# Tuning a nanobody against a HicB family antitoxin

The target is a HicB family antitoxin from a type II toxin-antitoxin system in Cytophagales, and the sequence used may be just one domain of it. The site spans strands, neighbouring loops and a helical surface, mixing hydrophobic and charged side chains.

Target sequence: MKQATYRVLLRKEPEGVYTAIVPSIPGCVTWGETIEEAIAMAREAAEGCLEVYAEKGIPIDDDSETFEYSINLPVAPLTDQAA

Starting nanobody: EVQLQASGGGLVQAGGSLRLSCAASGRTLGIYLAAWFRQAPGKEREFVTAINSDSGTTSYTDSVKGRFTISRDNAKNTVYLEMNSLKPEDTAVYYCATSHIRMTEFMESPALYQYWGQGTQVTVSS

Backbone model:
């Protein structure tokens, strides 16, 4: 069986849970109560979504050719929306 | 963890009606997909219907269109299946399933569903 690599992006939500997104698999979004759980849920979600795309004959590329970089930008305050 | 409790099954004469309920408990926030599957004796489990909470979009297998309606009560964390004009071929164990996955297509695929109920028996006599 071939191995494929997928990035998992985690976002801490205000409620203290983590949203997990697998960007290279369309619709593959889930969540967990901890970072560890969110990663486990993302693995399960990715396996399920990839099975669906395979059944439908829709090709999905993995992240072996993905390059990621972060940039820092100044942003304006939201003074117009302050209550 | 989400726990699903399916209920409402029973014995009914052909042409009758039943309402199935699937109550969710545990980590119910962010459940985006809910579905009903069924399995008749000696057959593979098949898709019946699904509902997407983001759009309210529903999907039905052809054999139940116009007779079955899926609905959702978010306040009660419960999914319903209203079954009318029941036929003997509707006899099966009905399983509810849910998912936190936000996929909006291919809702008939069991691979999308992370949590499954124990099932409730529906028997339709002729």
């Amino acid at each position: 069986m071939k191995q494929a690599t997928y990035r998992v992006l985690l976002r801490k939500e205000p409620e203290g849970v983590y949203t997990a997104i697998v960007p290279s698999i369309p619709g593959c979004v889930t969540w967990g109560e901890t970072i560890e759980e969110a990663i486990a849920m993302a693995r399960e979600a990715a396996e399920g979504c990839l099975e669906v795309y395979a059944e439908k004959g829709i090709p999905i590329d993995d992240d072996s050719e993905t390059f990621e970089y972060s940039i820092n930008l100044p942003v304006a305050p939201l003074t117009d929306q302050a209550a | 963890e989400v726990q699903l409790q399916a209920s409402g099954g029973g014995l009914v004469q052909a042409g009758g009606s039943l309402r199935l309920s699937c109550a969710a408990s545990g980590r119910t926030l962010g459940i985006y997909l809910a579905a009903w599957f069924r399995q008749a004796p000696g057959k593979e489990r098949e898709f019946v219907t699904a509902i997407n909470s983001d759009s309210g979009t529903t999907s039905y297998t052809d054999s139940v269109k116009g007779r079955f309606t899926i609905s959702r009560d978010n306040a009660k964390n419960t999914v319903y299946l209203e079954m009318n004009s029941l036929k003997p071929e509707d006899t099966a164990v009905y399983y509810c399933a849910t998912s936190h996955i936000r996929m909006t297509e291919f809702m008939e695929s069991p691979a999308l569903y992370q949590y499954w109920g124990q099932g409730t028996q529906v028997t339709v006599s002729s």

Numbering runs sequentially along each chain and follows no antibody scheme. All structures and binding outcomes here come from computation, and none has been measured.

The starting nanobody binds mainly through CDR3, which runs from the target's Trp31 and Val29 across to the helical face around Val52. Its CDR1 also reaches Trp31. This design is the first running best, and each variant is built on the running best of the moment.

## Variant 1: R27N and F106L

With the running best as the baseline, R27N with F106L lowers predicted affinity. Originally, Arg27 in CDR1 lies against the target's Trp31 and Glu33, while Phe106 in CDR3 covers the target's Val52, Tyr53, Lys56 and Ile58. Both replacements are smaller and may cover less surface, but the variant cannot be placed reliably on the target. Neither is kept.

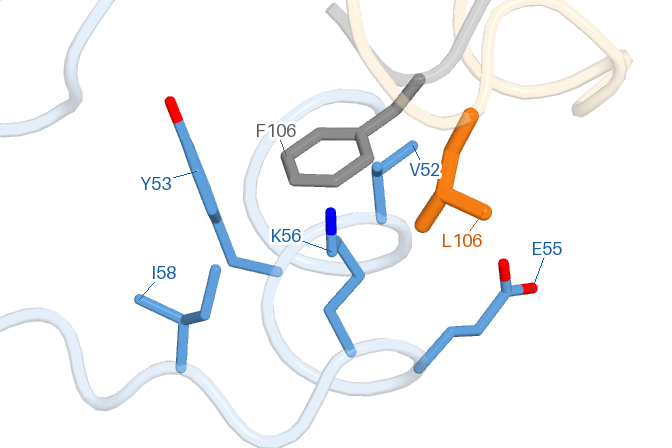
F106L near the target's Val52, Tyr53, Lys56 and Ile58, with the old side chain gray, the new one orange and target residues blue. Each close-up shows one of several predicted models, with close polar atoms joined by dashes; a bond that most other predictions lack is treated as absent in the text.

## Variant 2: R27K and L29E

All told, the R27K, L29E variant is predicted to bind about as well as the running best. Lys27 gives up the target's Trp31, stays against Glu33 and forms a salt bridge with Glu37, plausibly an even trade. The binder's Leu29 only grazes Trp31, so little is lost when Glu29 finds no lasting partner. The starting design stays.

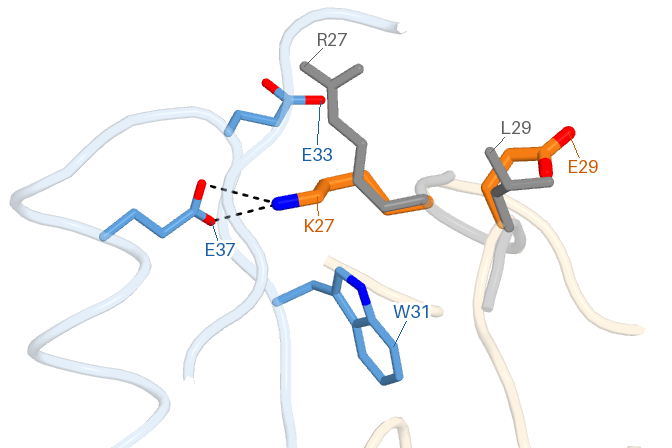
R27K and L29E beside the target's Trp31, Glu33 and Glu37.

## Variant 3: R102K, S109G and L112F

So, the R102K, S109G, L112F variant versus the running best: the variant is predicted to bind more weakly. In the parent's CDR3, Arg102 makes a main-chain hydrogen bond with the target's Val29, and Ser109 and Leu112 both rest on the target's Val52. No dependable complex emerges to show which change matters, and all are dropped.

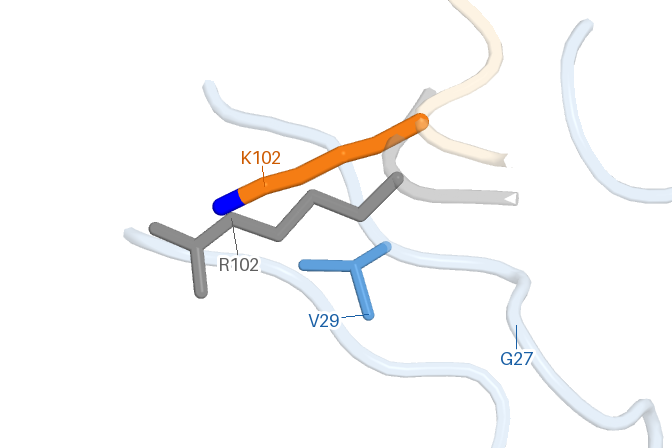
R102K next to the target's Gly27 and Val29.

## Variant 4: F106G and L112Q

On this prediction, F106G with L112Q would make binding weaker. The binder's Phe106 and Leu112 both contact the target's Val52. Glycine removes the ring and glutamine brings a polar amide, so I suspect a loss of hydrophobic burial, although the new binding geometry is uncertain. The pair is discarded.

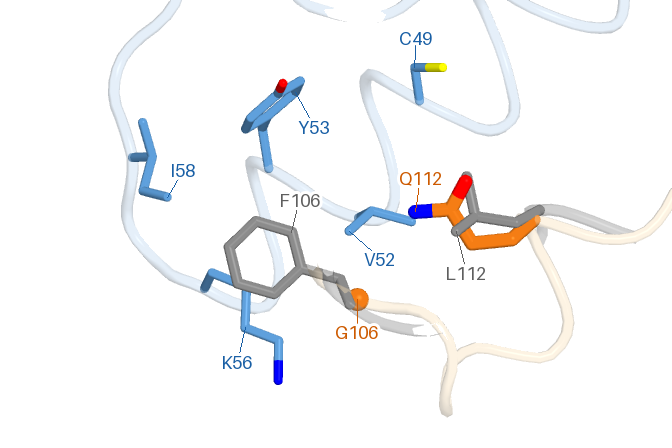
F106G and L112Q laid onto the earlier design's pose, near the target's Cys49, Val52 and Tyr53.

## Variant 5: D54E, F106Y and E108D

Together, D54E, F106Y and E108D keep predicted affinity near baseline. Tyr106 covers the same target patch as phenylalanine, and Asp108 preserves the salt bridge from Glu108 to the target's Lys56. Position 54, in CDR2, has no persistent contact either way. Ring and charge both survive, which fits the outcome, and the running best stands.

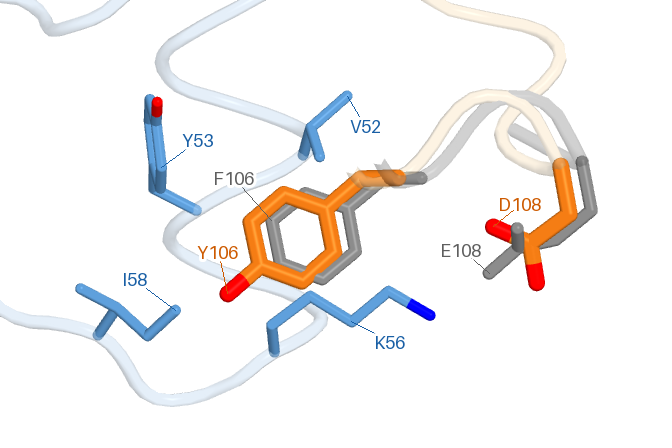
F106Y and E108D by the target's Val52, Tyr53, Lys56 and Ile58.

## Variant 6: L29K and L112W

The L29K, L112W variant binds more weakly in the prediction. The binder's Leu29 has little contact to lose, whereas Leu112 sits on the target's Val52, where an indole may be too bulky. That is conjecture, since the complex is poorly defined and the lysine could contribute. Neither is retained.

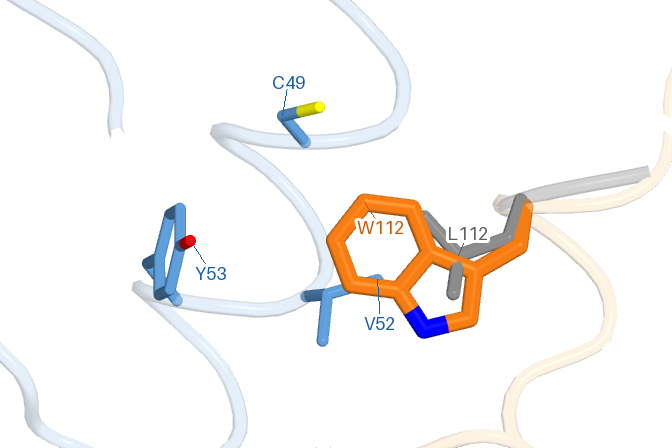
L112W close to the target's Cys49, Val52 and Tyr53.

## Variant 7: H100Y, I101G and E108Y

Set against the running best, the H100Y, I101G, E108Y variant is expected to bind more weakly. Beforehand, His100 lies against and hydrogen-bonds to the target's Trp31, Ile101 touches its Ala45, and Glu108 pairs with its Lys56. Removing both an aliphatic side chain and a charge could be costly, but there is no trustworthy arrangement to inspect. All are rejected.

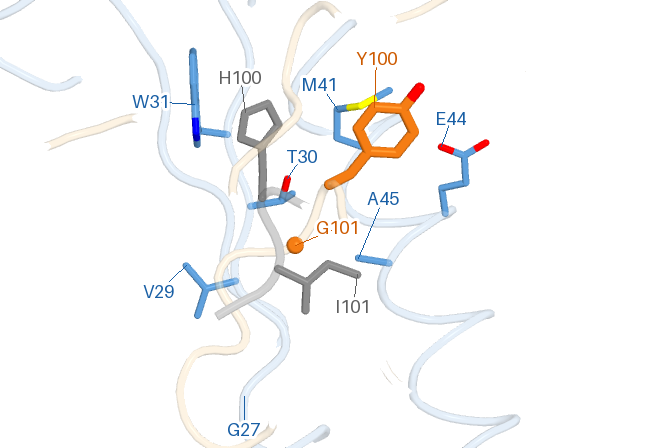
H100Y and I101G among the target's Trp31, Met41, Glu44 and Ala45.

## Variant 8: R27N, H100M and F106W

On this prediction, R27N, H100M and F106W would leave binding about the same. Asn27 leaves the target's Trp31, still touches Glu33 and hydrogen-bonds to Glu37. Met100 exchanges the histidine's contacts with Trp31 for the target's Met41, and Trp106 covers the usual helical patch. Since R27N is tolerated here, F106L becomes the likelier culprit in variant 1. Nothing is carried forward.

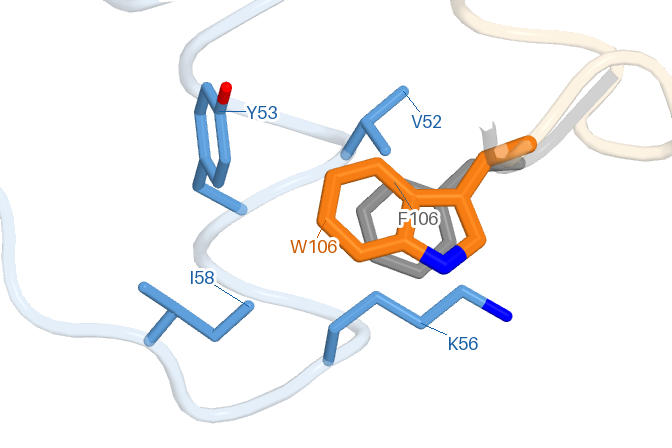
F106W against the target's Val52, Tyr53, Lys56 and Ile58.

## Variant 9: L29F, G30R and E108D

Relative to the running best, L29F, G30R and E108D raise predicted affinity. The binder's Leu29 and Gly30 only brush the target's Trp31. Now Phe29 lies against the target's Glu15, Val17 and Trp31. Arg30 forms a salt bridge with Glu15, hydrogen-bonds to Thr19, and meets Trp31 through both packing and a backbone hydrogen bond.

Asp108 keeps the bridge to the target's Lys56, and Ser109 gains a hydrogen bond to its Glu55. The fuller CDR1 surface is the likeliest explanation, though no replacement is isolated. All three enter the new running best.

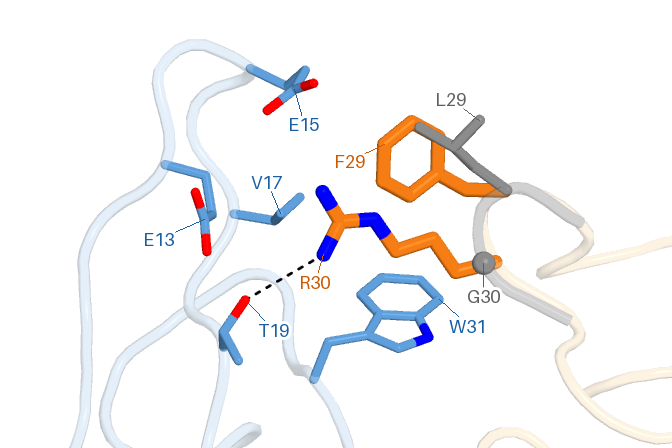
G30R and L29F alongside the target's Glu15, Val17, Thr19 and Trp31.

## Variant 10: Y32H, D108S and L112H

All told, the Y32H, D108S, L112H variant is predicted to bind far more weakly. The binder's Tyr32 only skims the target's Trp31. Serine at 108, however, cannot form a salt bridge with the target's Lys56, and histidine at 112 is a more polar partner for its Val52. Either could matter, but the binder's placement is unresolved. None is kept.

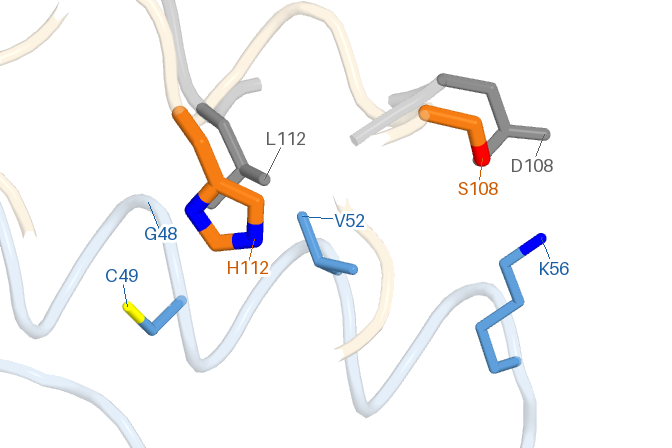
L112H and D108S near the target's Cys49, Val52 and Lys56.

## Variant 11: D108W and S109Y

So, D108W with S109Y versus the running best: weaker binding is predicted. Asp108 pairs with the target's Lys56, while Ser109 touches its Val52 and bonds to its Glu55. Large rings remove the charge and may crowd the helix, though no reliable structure confirms this. Both are dropped.

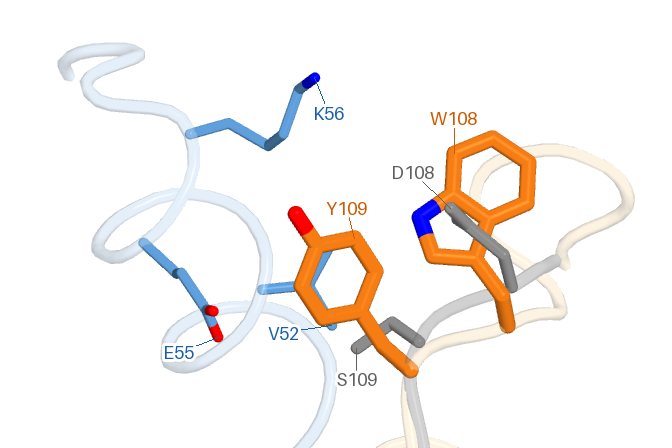
S109Y and D108W beside the target's Val52, Glu55 and Lys56.

## Variant 12: I101Y, F106H and L112I

Here I101Y, F106H and L112I would make binding weaker, according to the prediction. They alter the binder's hydrophobic contacts with the target's Ala45 and the Val52 patch. Histidine is smaller and more polar than the rings tolerated at 106, and the other replacements change shape. With the docking uncertain, blame cannot be divided, and the running best stays.

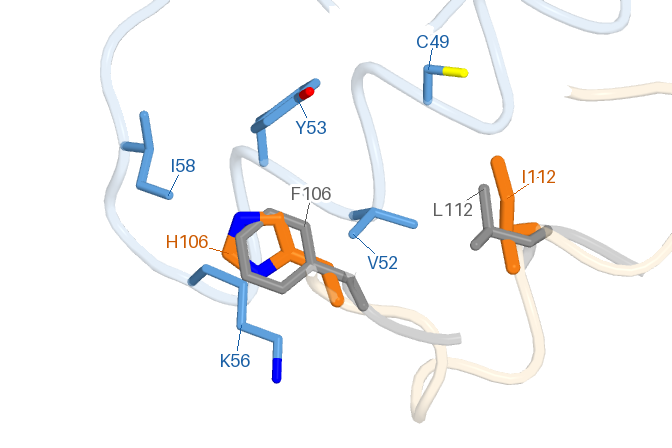
F106H and L112I around the target's Cys49, Val52, Tyr53 and Ile58.

## Variant 13: R102L and S109G

Compared with the running best, R102L with S109G raises predicted affinity. Leu102 keeps arginine's main-chain hydrogen bond and packing with the target's Val29, and may suit that nonpolar neighbour better. Gly109 loses the bond to the target's Glu55 and scarcely reaches Val52.

Elsewhere, the binder's Arg27 gains a salt bridge to Glu33, its Tyr32 settles against the target's Val29 and Thr30, and its Met103 leaves the target's Gly27. The gain may reflect this wider resettling. Both replacements are carried forward.

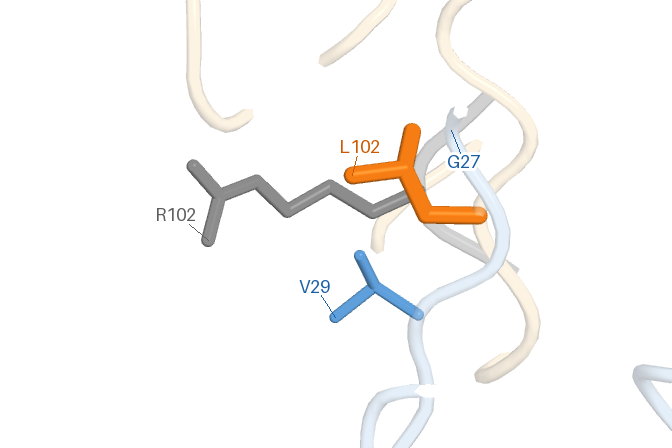
R102L beside the target's Gly27 and Val29.

## Variant 14: F29D and L102I

Overall, the F29D, L102I variant is predicted to bind much like the running best, in a shifted pose. The binder's Asp29 loses the ring's contacts with Val17 and Trp31 and sits near the like-charged Glu33 of the target. Ile102 keeps the main-chain bond to the target's Val29 and also touches its Thr30 and Trp31.

The binder's Arg30 trades Glu15 and Thr19 for Glu37, Met41 and the Trp31 backbone, while Arg27 loses its bridge to Glu37. Gains and losses apparently cancel, and the pair is not adopted.

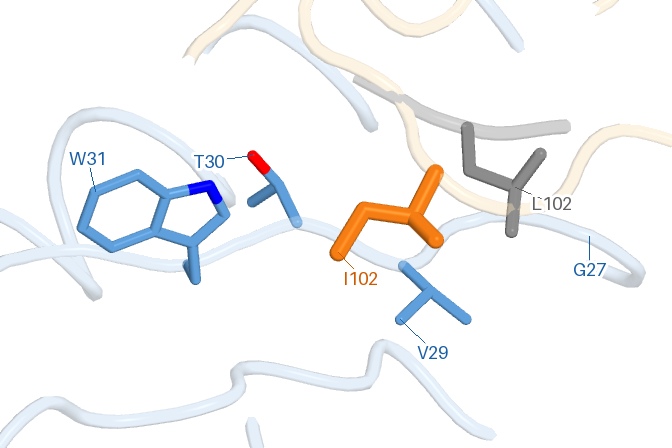
L102I along the target's Val29, Thr30 and Trp31.

## Variant 15: T104I, F106L and L112D

The T104I, F106L, L112D variant is expected to bind far more weakly than the running best. In the parent, Thr104 bonds backbone to backbone with the target's Gly27, and Leu112 contacts its Cys49 and Val52. Putting a carboxylate on that nonpolar surface while removing the Phe106 ring looks costly, although the modelled complex is too uncertain to check. All are discarded.

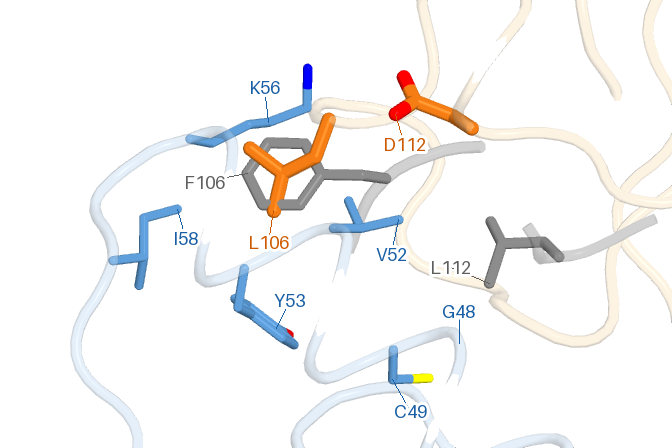
F106L and L112D near the target's Cys49, Val52, Tyr53 and Ile58.

## Variant 16: L102Y and G109S

On this prediction, L102Y with G109S would make binding far weaker. Tyr102 retains the main-chain bond to the target's Val29 but no longer packs against it. Ser109 recovers its contacts with the target's Val52 and Glu55, and the binder's His100 and Gln114 reach Met41 and Glu44, respectively.

Meanwhile, the CDR1 contacts gained in variant 13 disappear. Serine is present in earlier running bests, so I suspect tyrosine fits poorly, but the two are not separated. Neither is kept.

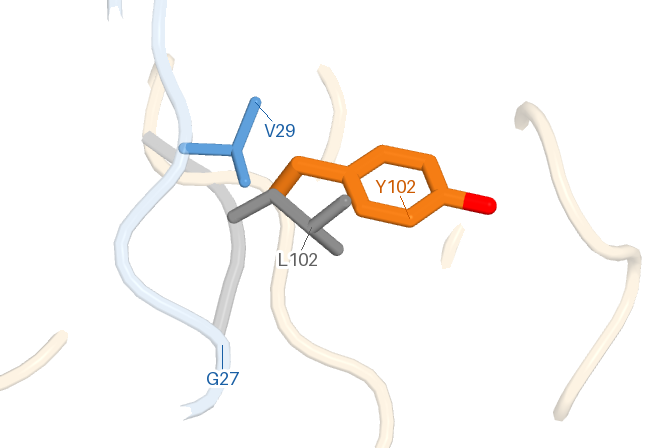
L102Y next to the target's Gly27 and Val29.

## Variant 17: Y32M, A34S and D54E

With the running best as the baseline, Y32M, A34S and D54E raise predicted affinity. The binder's Met32 keeps tyrosine's contacts with the target's Thr30 and Trp31 but leaves its Val29. Binder positions 34 and 54 stay out of regular contact, and Arg30 loses its bridge to the target's Glu15. These contacts do not explain the gain. All three pass into the new running best.

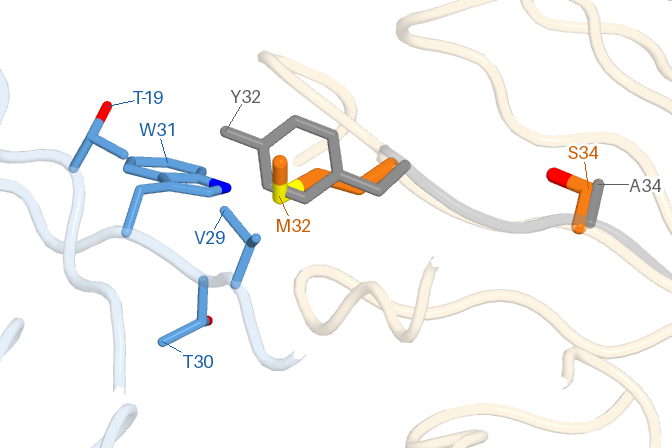
Y32M and A34S near the target's Val29, Thr30 and Trp31.

## Variant 18: R27N and F106L

All told, the R27N, F106L variant is predicted to bind far more weakly in this background. The binder's Arg27 lies on Trp31 and bridges to both Glu33 and Glu37, whereas Asn27 holds none of them. Leu106 still meets the target's Val52, Tyr53 and Lys56 but misses Ile58, and the binder's Glu105 comes away from Tyr53. Losses in both loops probably contribute, and the pair is rejected.

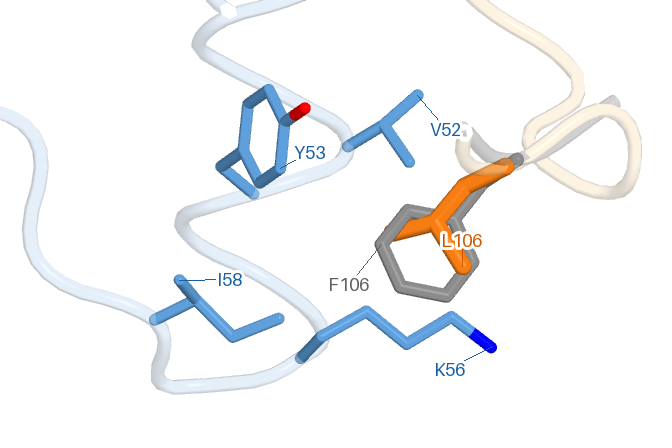
F106L against the target's Val52, Tyr53, Lys56 and Ile58.

## The final design

The best design overall is variant 17, carrying L29F, G30R, Y32M, A34S, D54E, R102L, E108D and S109G. It is predicted to bind far more strongly than the start, with a confidently modelled interface.

Final nanobody: EVQLQASGGGLVQAGGSLRLSCAASGRTFRIMLSAWFRQAPGKEREFVTAINSESGTTSYTDSVKGRFTISRDNAKNTVYLEMNSLKPEDTAVYYCATSHILMTEFMDGPALYQYWGQGTQVTVSS

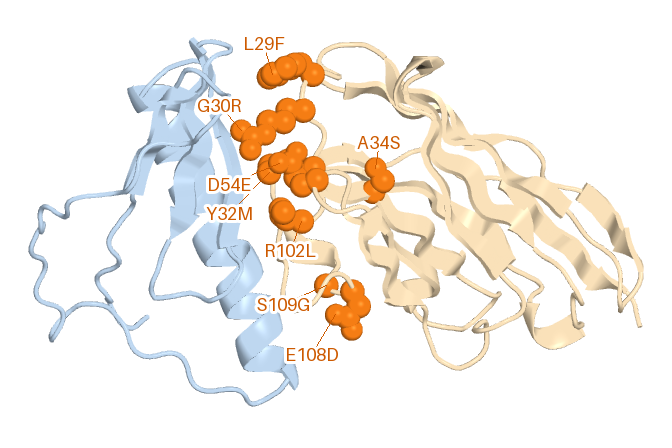
The whole final complex, with the target pale blue, the binder pale orange and side chains that differ from the start as orange spheres.

## What this target wants from a binder

On the helical face, the predictions favor a large hydrophobic ring at binder position 106, with Phe, Tyr and Trp all tolerated. They also favor Asp or Glu at 108, opposite the target's Lys56, and leucine at 112, against its Cys49 and Val52. The binder's Ile101 and Met103 add nonpolar cover on this face.

Along the target's Gly27 to Thr30, binder positions 100, 102 and 104 supply backbone hydrogen bonds. Position 102 does well with Leu or Ile, alongside glycine at 109. Around the target's Trp31, the favored CDR1 has Arg27 reaching the acidic Glu33 and Glu37, together with Phe29, Arg30 and Met32, although position 29 tolerates other chemistry.

The predictions argue against Leu, Gly or His at 106, an uncharged residue at 108, any tested substitute for Leu112, and tyrosine at 101, 102 or 109. Each of these appears only alongside other replacements, so they are patterns to test individually.